# An antibody Fv against a Streptomyces peptidoglycan-binding protein

Our starting design was an antibody Fv set against a helical face and neighbouring loops of a peptidoglycan-binding protein from Streptomyces. All the structures and outcomes you will meet come from computer models, and none was checked at the bench.

The target: MASDVCNFTNQRPRLERGSSGAAVQQAQCYLNSSLTGDGLDVDGEFGPVTEKALRRFQGCADITVDGICGAQTWSHLTLWANGPDFAC

The starting design: VH: EVQLVESGGALVQPGRSLRLSCAASGFTFSKYDMHWVRQAPGKGLEWVSGILTKGAPIGYADSVKGRFTISRDNAKNSLYLQVNSLRAEDTALYYCVKDDRPRFSPGFYGILLDYWGQGTLVTVSS VL: DIVMTQFPLSLPVTPGEPASISCRSSQSLLESSGKSYLDWYLQKPGQSPQLLIYLASNRFSGVPDRFSGSGSGTDFTLKISRVEAEDVGVYYCMQDYDDPTFGQGTRLEIK

Co-folded model of the target and the binder:
Amino acid sequence: MASDVCNFTNQRPRLERGSSGAAVQQAQCYLNSSLTGDGLDVDGEFGPVTEKALRRFQGCADITVDGICGAQTWSHLTLWANGPDFAC
Amino acid sequence: EVQLVESGGALVQPGRSLRLSCAASGFTFSKYDMHWVRQAPGKGLEWVSGILTKGAPIGYADSVKGRFTISRDNAKNSLYLQVNSLRAEDTALYYCVKDDRPRFSPGFYGILLDYWGQGTLVTVSS
Amino acid sequence: DIVMTQFPLSLPVTPGEPASISCRSSQSLLESSGKSYLDWYLQKPGQSPQLLIYLASNRFSGVPDRFSGSGSGTDFTLKISRVEAEDVGVYYCMQDYDDPTFGQGTRLEIK
Repeated sequence: MASDVCNFTNQRPRLERGSSGAAVQQAQCYLNSSLTGDGLDVDGEFGPVTEKALRRFQGCADITVDGICGAQTWSHLTLWANGPDFAC
Repeated sequence: EVQLVESGGALVQPGRSLRLSCAASGFTFSKYDMHWVRQAPGKGLEWVSGILTKGAPIGYADSVKGRFTISRDNAKNSLYLQVNSLRAEDTALYYCVKDDRPRFSPGFYGILLDYWGQGTLVTVSS
Repeated sequence: DIVMTQFPLSLPVTPGEPASISCRSSQSLLESSGKSYLDWYLQKPGQSPQLLIYLASNRFSGVPDRFSGSGSGTDFTLKISRVEAEDVGVYYCMQDYDDPTFGQGTRLEIK
């Protein structure tokens, strides 16, 4: 049984520049656990800096780099955030 | 020790294409994001595009979207810019630029343009 | 795009005296962590640009301590406490909060 390192919401909506709320906090928390140099405020606002972090994750995970947190990105964020290593 | 040598600039007519290249040495090329910045004669600086270490583009300036394509070949330590549908306003010195964003700078998702080549000149004239 | 406006555009100074250059952005560069994504570059005559200051106030490696940056959000200042002859050139602010954009430049000259 795996416990999740991030517990803001179980919702996995499509997130992009301008999104806000608990799902954005979930993505930011996952990004901080997945990338070297833990640095995003988990503030629930998907601004330019969150988008930059997402693009870096997507590039390091070898998935589509579009700055949009869709189903593919959520799946990889969940895997990397709860794993022992960083994607980047 | 770090060297960035741009090439491929030329005098061309509007609507033509060029491929700009940058040969990198003196650092582990594959560990750093790279950028193109241009400067029209007698004018200021304009960021054109950047590219992540594994080859996904960071983005493009609005003035070049759809016409320019950034790429890199880490095996050849080379950065490229394909410049299509050239216009007179694309006339500029094009710099290859190394990003030195430190991996240990928590929360620094900006760019840090610490080393610039000498540039390659593109002139677009009718 | 975020518009960066510098002033003055031309800055004649007497050697040994201080200089101050202002930069204003069309929108806030402040991230909720308190970081402002504003950098300063110097392009000396005939040379490629060089980085001076990043994140509004941090001096890059090798930059003399007479250079300092300050400001937050939309209003930023670069100061040179005592101008030297080698400080002549064009100073650019740049934001990298979003896709990078530069100010139009401030030409610093010895009068």

Numbering runs sequentially along each chain, and residues without a VH or VL prefix belong to the target. In CDR-H3, VH Y109 lay across loop residues G39 and L40 and helical residues V49, K52 and A53. CDR-H2 reached C60 and V65, CDR-L1 met D41, D43 and V49, and CDR-L3 covered R17, P48 and K52. This design was the current lead as we began.

## VH R103N + VL Y97E

This mutant scored far below the current lead and could not be placed reliably on the target. VH R103 had only grazed C88, but VL Y97 had rested on P48 and V49, a nonpolar patch that probably suited a ring better than a carboxylate.

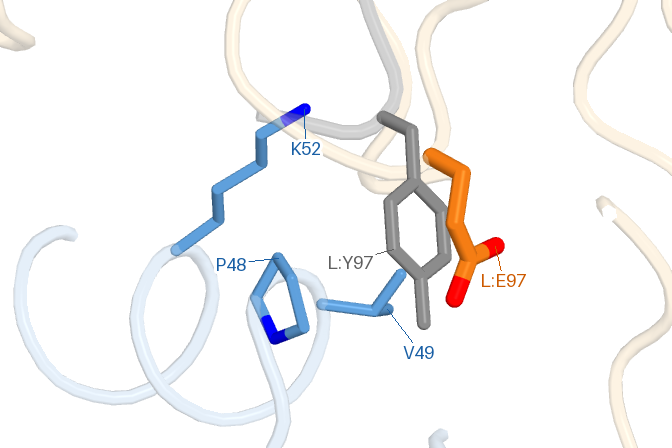
VL Y97E beside P48, V49 and K52, with the old side chain gray, the new one orange and target residues blue. Only one of the repeated predictions is pictured each time, with dashes for its possible hydrogen bonds; the text counts only contacts that most of the models share.

## VH R101N + VH G110A + VL D98E

These replacements were predicted to be very harmful, leaving no trustworthy model of the complex. VH R101 had lain against R56, VH G110 had brushed K52 and R56, and VL D98 had formed a salt bridge with R17. Glutamate kept that charge, though its extra length may have fitted poorly.

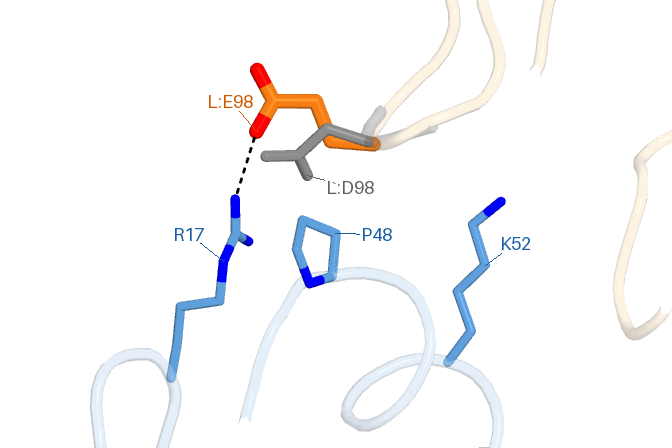
VL D98E with R17, P48 and K52.

## VH D33N + VH K54R

This pair was expected to reduce affinity sharply, and its placement was uncertain. Asparagine removed the charge with which VH D33 had paired with R56. Arginine also put a bulkier group where VH K54 had hydrogen-bonded to the C60 backbone. Either could have mattered.

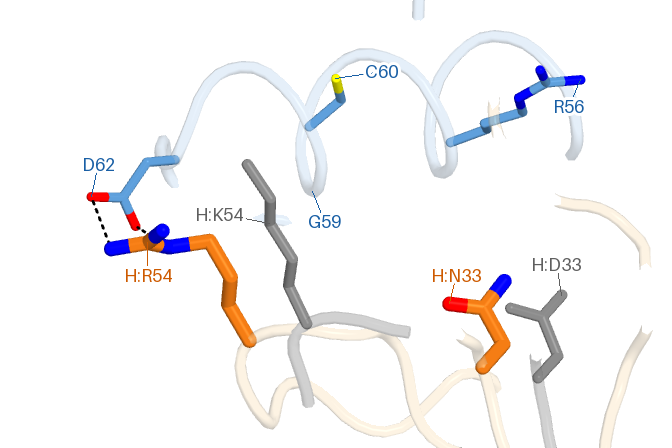
VH K54R and VH D33N near R56, G59, C60 and D62.

## VH R101Q + VH G107S

Here the mutant scored below the current lead, without a dependable binding mode. Glutamine removed a like charge beside R56, but possibly useful packing too. VH G107 had skimmed D38 and G39, where serine may have restricted the loop's shape.

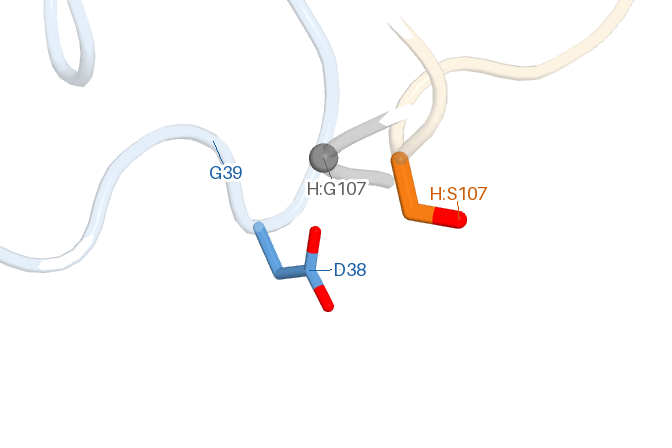
VH G107S next to D38 and G39.

## VH P106S + VL E31H

The prediction for this combination was strongly harmful, with no clear docking position. VH P106 had sat against G37 and presumably stiffened CDR-H3. VL E31 had touched V49 while lying near the acidic D43; any relief of that repulsion did not rescue the pair.

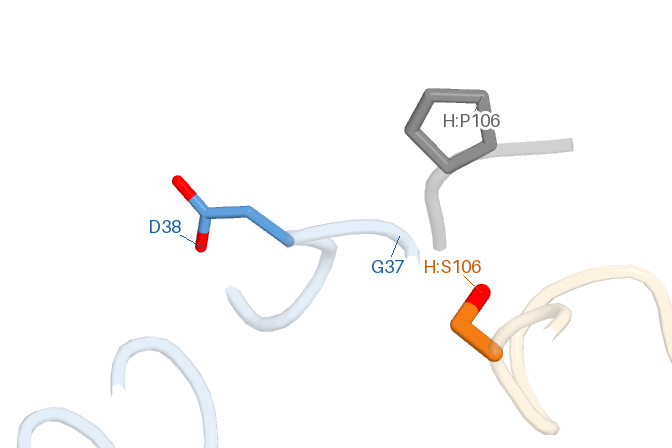
VH P106S near G37 and D38, with the mutant laid onto the earlier design's pose.

## VH G107S + VL S33D

This mutant fell far below the current lead and also lacked a reliable placement. VL S33 had made a backbone hydrogen bond to D41, so aspartate would have brought negative charge to an acidic loop. The serine at VH 107, facing that same loop, may have contributed.

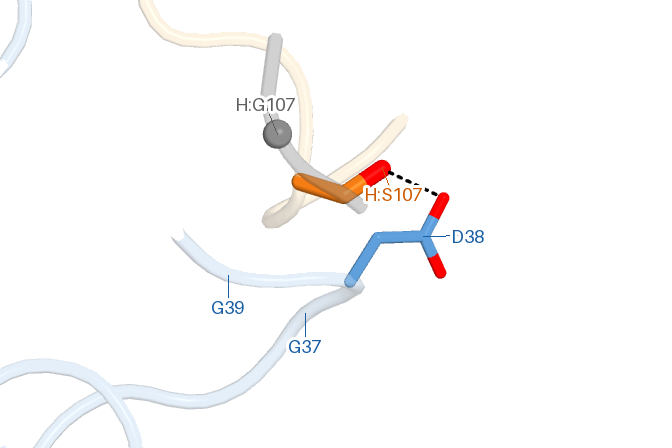
VH G107S alongside G37, D38 and G39.

## VH Y109V + VL Y37L

A large drop in affinity was expected from these replacements, and the complex could not be modelled with confidence. Both tyrosines had touched V49, with VH Y109 spanning loop and helix. Smaller aliphatic side chains probably could not cover that surface.

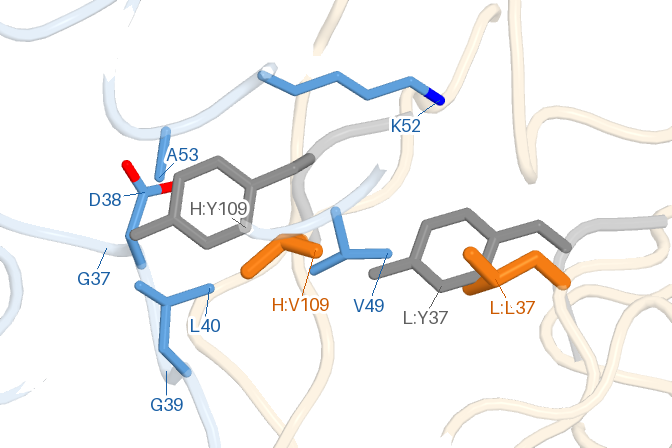
VH Y109V and VL Y37L with G39, L40, V49, K52 and A53.

## VH K54N + VH R103D

This pair was predicted to be helpful and became the current lead. VH N54 nestled against G59 and hydrogen-bonded to its backbone, where lysine had bonded to C60. VH D103 made no lasting contact, and VH Y109 no longer leaned on K52. The contacts did not reveal which replacement mattered.

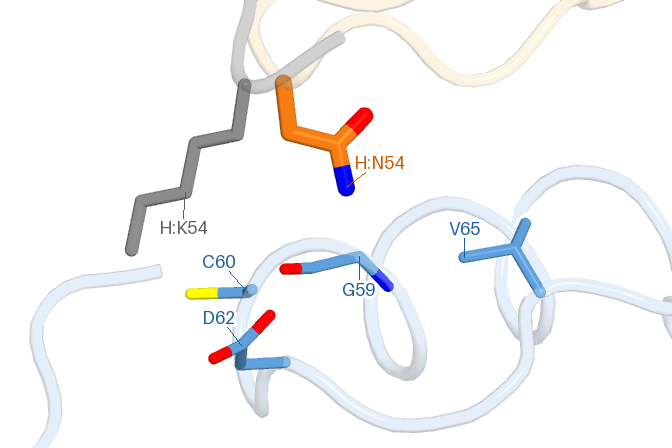
VH K54N among G59, C60, D62 and V65.

## VH N54K + VL S33A

The next mutant scored above the current lead and took its place. The restored VH K54 bonded to the G59 backbone and formed a salt bridge with D62. VL residues 32 and 33 each lost a hydrogen bond to D41, while VH P106 settled against T36 and VH G107 bonded to it, backbone to backbone.

Notice that only VH R103D and VL S33A now differed from the start, so the gains so far did not need asparagine at VH 54.

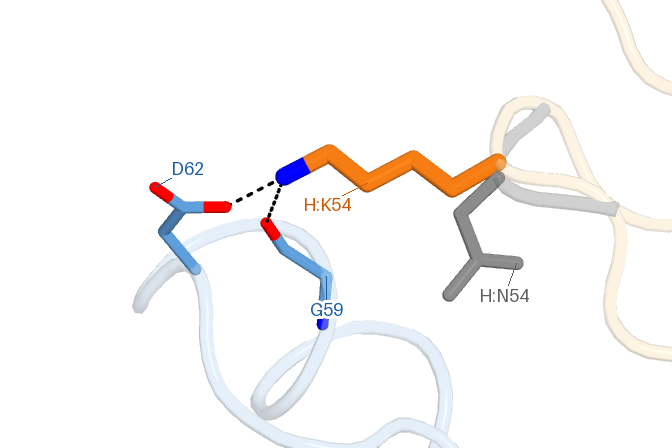
VH N54K with G59 and D62, the old binder laid onto the new pose.

## VH S105G + VH Y109F

These replacements were expected to reduce affinity. Neither residue at VH 105 held a steady contact. Phenylalanine retained most of the tyrosine's packing but lost R56, and the CDR-H3 contacts with T36 disappeared, although VL S32 regained its bond to D41. The missing hydroxyl or a looser loop could have been responsible.

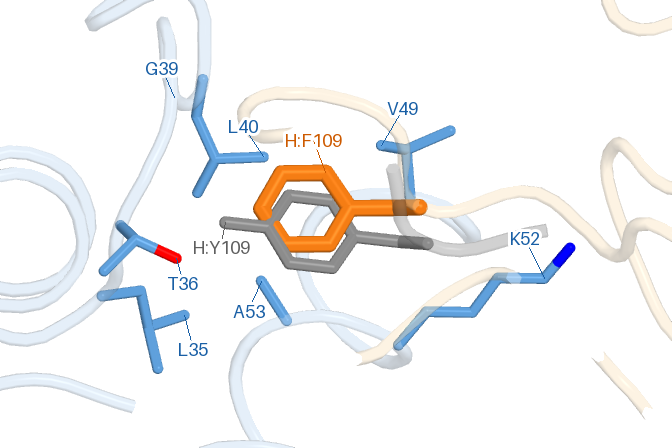
VH Y109F amid L35, T36, G39, L40, V49 and A53.

## VH P57Y + VH F108L + VL D96R

This trio scored far below the current lead. The binder shifted, and VH 108 and VL 96 lost their backbone hydrogen bonds to R56 and K52 respectively; arginine beside K52 was plausibly repelled. VH Y57 preserved the backbone bond to R55. New packing appeared at R56 and D41, but the hold on T36 was gone.

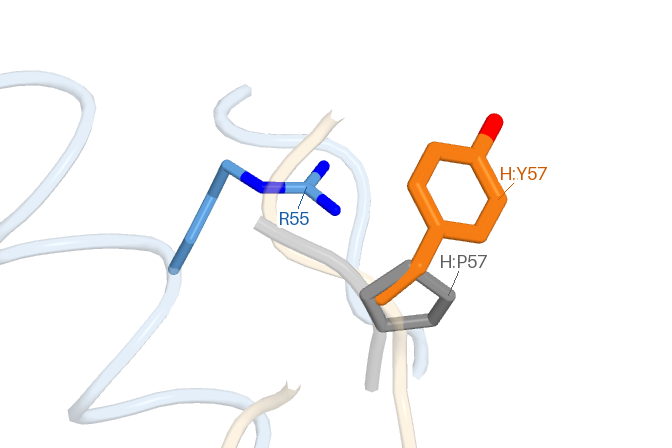
VH P57Y near R55, the old binder laid onto the new pose.

## VH T53F + VH S105E + VL S32V

Together these were expected to enhance affinity greatly, and the mutant became the current lead. VH F53 lay against G59 and C60, where threonine had made no steady contact. VL V32 traded a hydrogen bond to the D41 backbone for nonpolar contact with L40 and V49. Nearby, VL A33 gained G39 and VL E31 left V49, while VH E105 had no regular partner. Added hydrophobic burial was a likely explanation, though no replacement was tried alone.

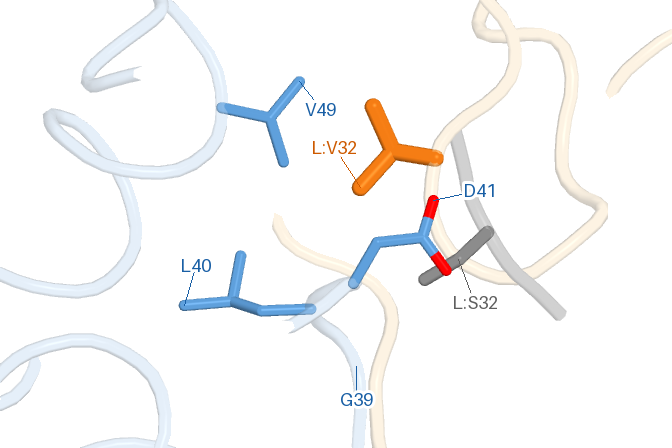
VL S32V with G39, L40, D41 and V49.

## VH F53T + VH R101V + VL V32S

This set was predicted to be harmful. VH T53 gave up G59 and C60, and VH V101 hardly reached R56. VL S32 bonded to the G39 backbone instead of covering L40 and V49. VL A33 lost its contacts with G39 and D41, VH P106 left T36, and VL E31 came near the like charge of D41.

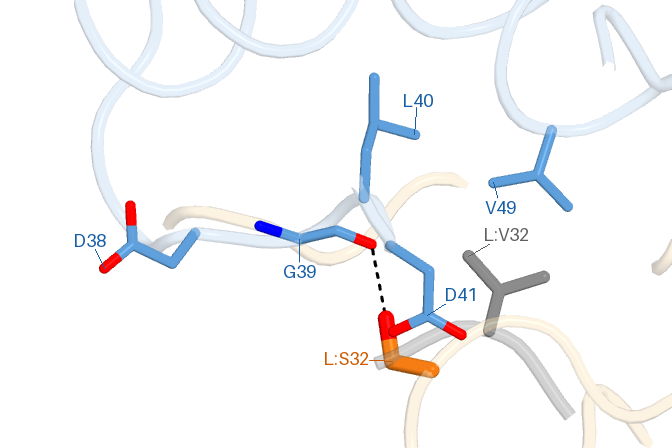
VL V32S beside G39, L40, D41 and V49.

## VL D96L + VL D98E

The mutant scored well below the current lead by a large margin, with no credible placement. Both aspartates had made backbone hydrogen bonds to K52, and VL D98 also met R17 and P48. Short acidic side chains may have suited this basic corner best.

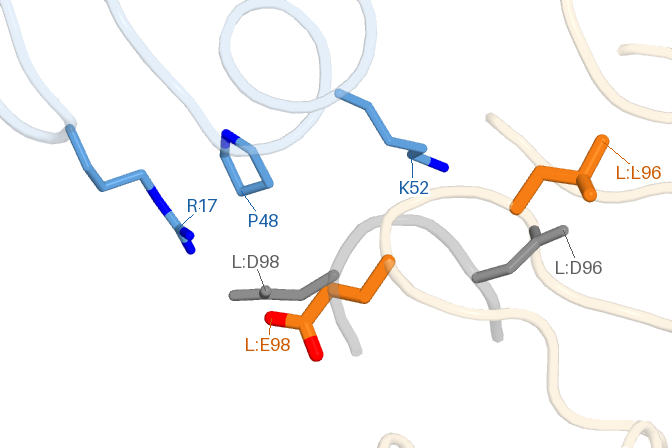
VL D98E and VL D96L near R17, P48 and K52.

## VH R101V + VL V32S

A steep loss of affinity was expected here. Valine again made only glancing contact with R56, serine left L40 and V49 for D41, and VL A33 lost G39. Curiously, this pair had fared less badly when VH F53T accompanied it. The contacts did not explain that, and it cautioned against crediting VH F53 for the earlier gain.

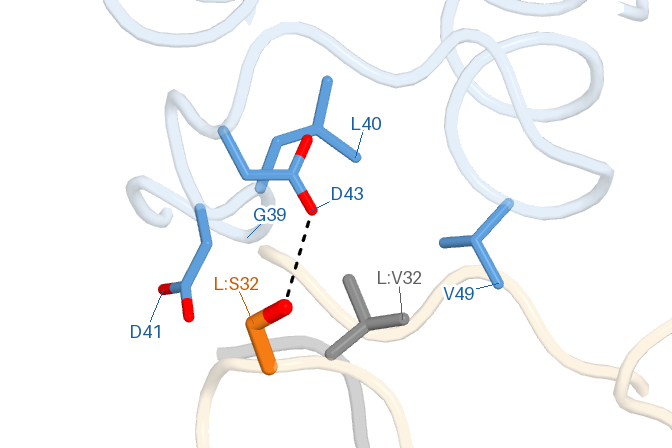
VL V32S with G39, L40, D41, D43 and V49.

## VH Y109W + VL D96E

This combination was predicted to be very harmful. VL E96 kept the backbone bond to K52, but tryptophan lost L40 and V49, perhaps being too bulky to sit as tyrosine had. VL V32, VL A33 and VH P106 also lost packing, and VL E31 approached the acidic D43. A salt bridge from VH D33 to R56 was not enough to compensate.

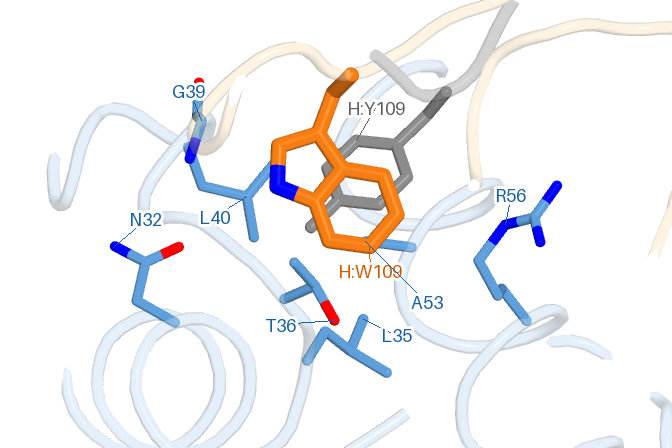
VH Y109W with L35, T36, G39, L40, A53 and R56.

## VH P57K + VH R101A

This mutant scored far below the current lead, and its position on the target was unresolved. Lysine added positive charge where VH P57 had made a backbone bond to R55, while alanine was probably too short to reach R56.

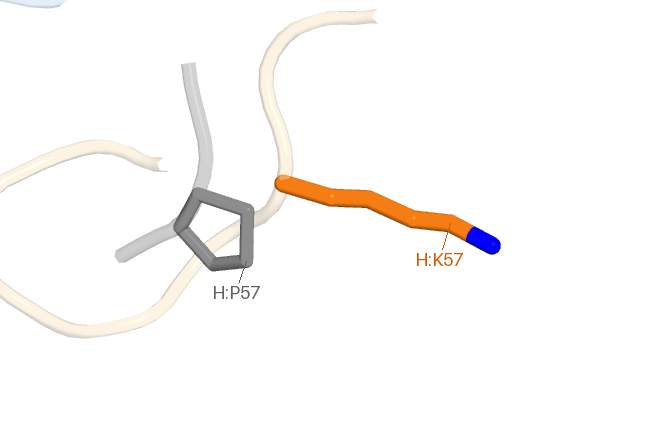
VH P57K, with no target residue close enough to be drawn.

## What the target asked of a binder

The best design was the one reached with VH T53F + VH S105E + VL S32V, and it also carried VH R103D and VL S33A. It scored far above the start, with a confidently modelled interface.

Its sequence: VH: EVQLVESGGALVQPGRSLRLSCAASGFTFSKYDMHWVRQAPGKGLEWVSGILFKGAPIGYADSVKGRFTISRDNAKNSLYLQVNSLRAEDTALYYCVKDDRPDFEPGFYGILLDYWGQGTLVTVSS VL: DIVMTQFPLSLPVTPGEPASISCRSSQSLLEVAGKSYLDWYLQKPGQSPQLLIYLASNRFSGVPDRFSGSGSGTDFTLKISRVEAEDVGVYYCMQDYDDPTFGQGTRLEIK

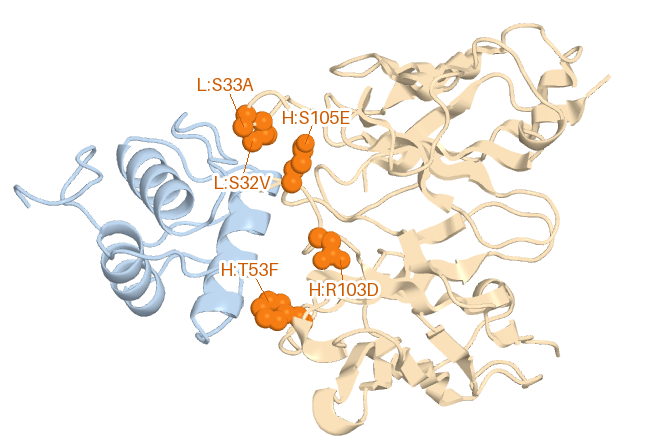
The whole final complex, with the target pale blue, the binder pale orange and side chains differing from the start as orange spheres.

Because replacements always came in groups, each preference remained an inference. At the centre, the predictions favored nonpolar cover for L35, G39, L40, P48, V49 and A53: tyrosine at VH 109, small hydrophobic residues at VL 32 and 33, and tyrosines at VL 37 and 97.

Around that core, they favored aspartates at VL 96 and 98 facing K52 and R17, proline and glycine at VH 106 and 107 against T36, and proline at VH 57 by R55. Lysine at VH 54 bonded to G59, with VH F53 a less certain help beside it. Arginine at VH 101 was worth keeping despite its like charge with R56, since every mutant that replaced it scored lower.

The predictions argued against resizing VH Y109, lengthening the CDR-L3 aspartates, adding acid beside D41, or placing positive charge next to K52 and R55.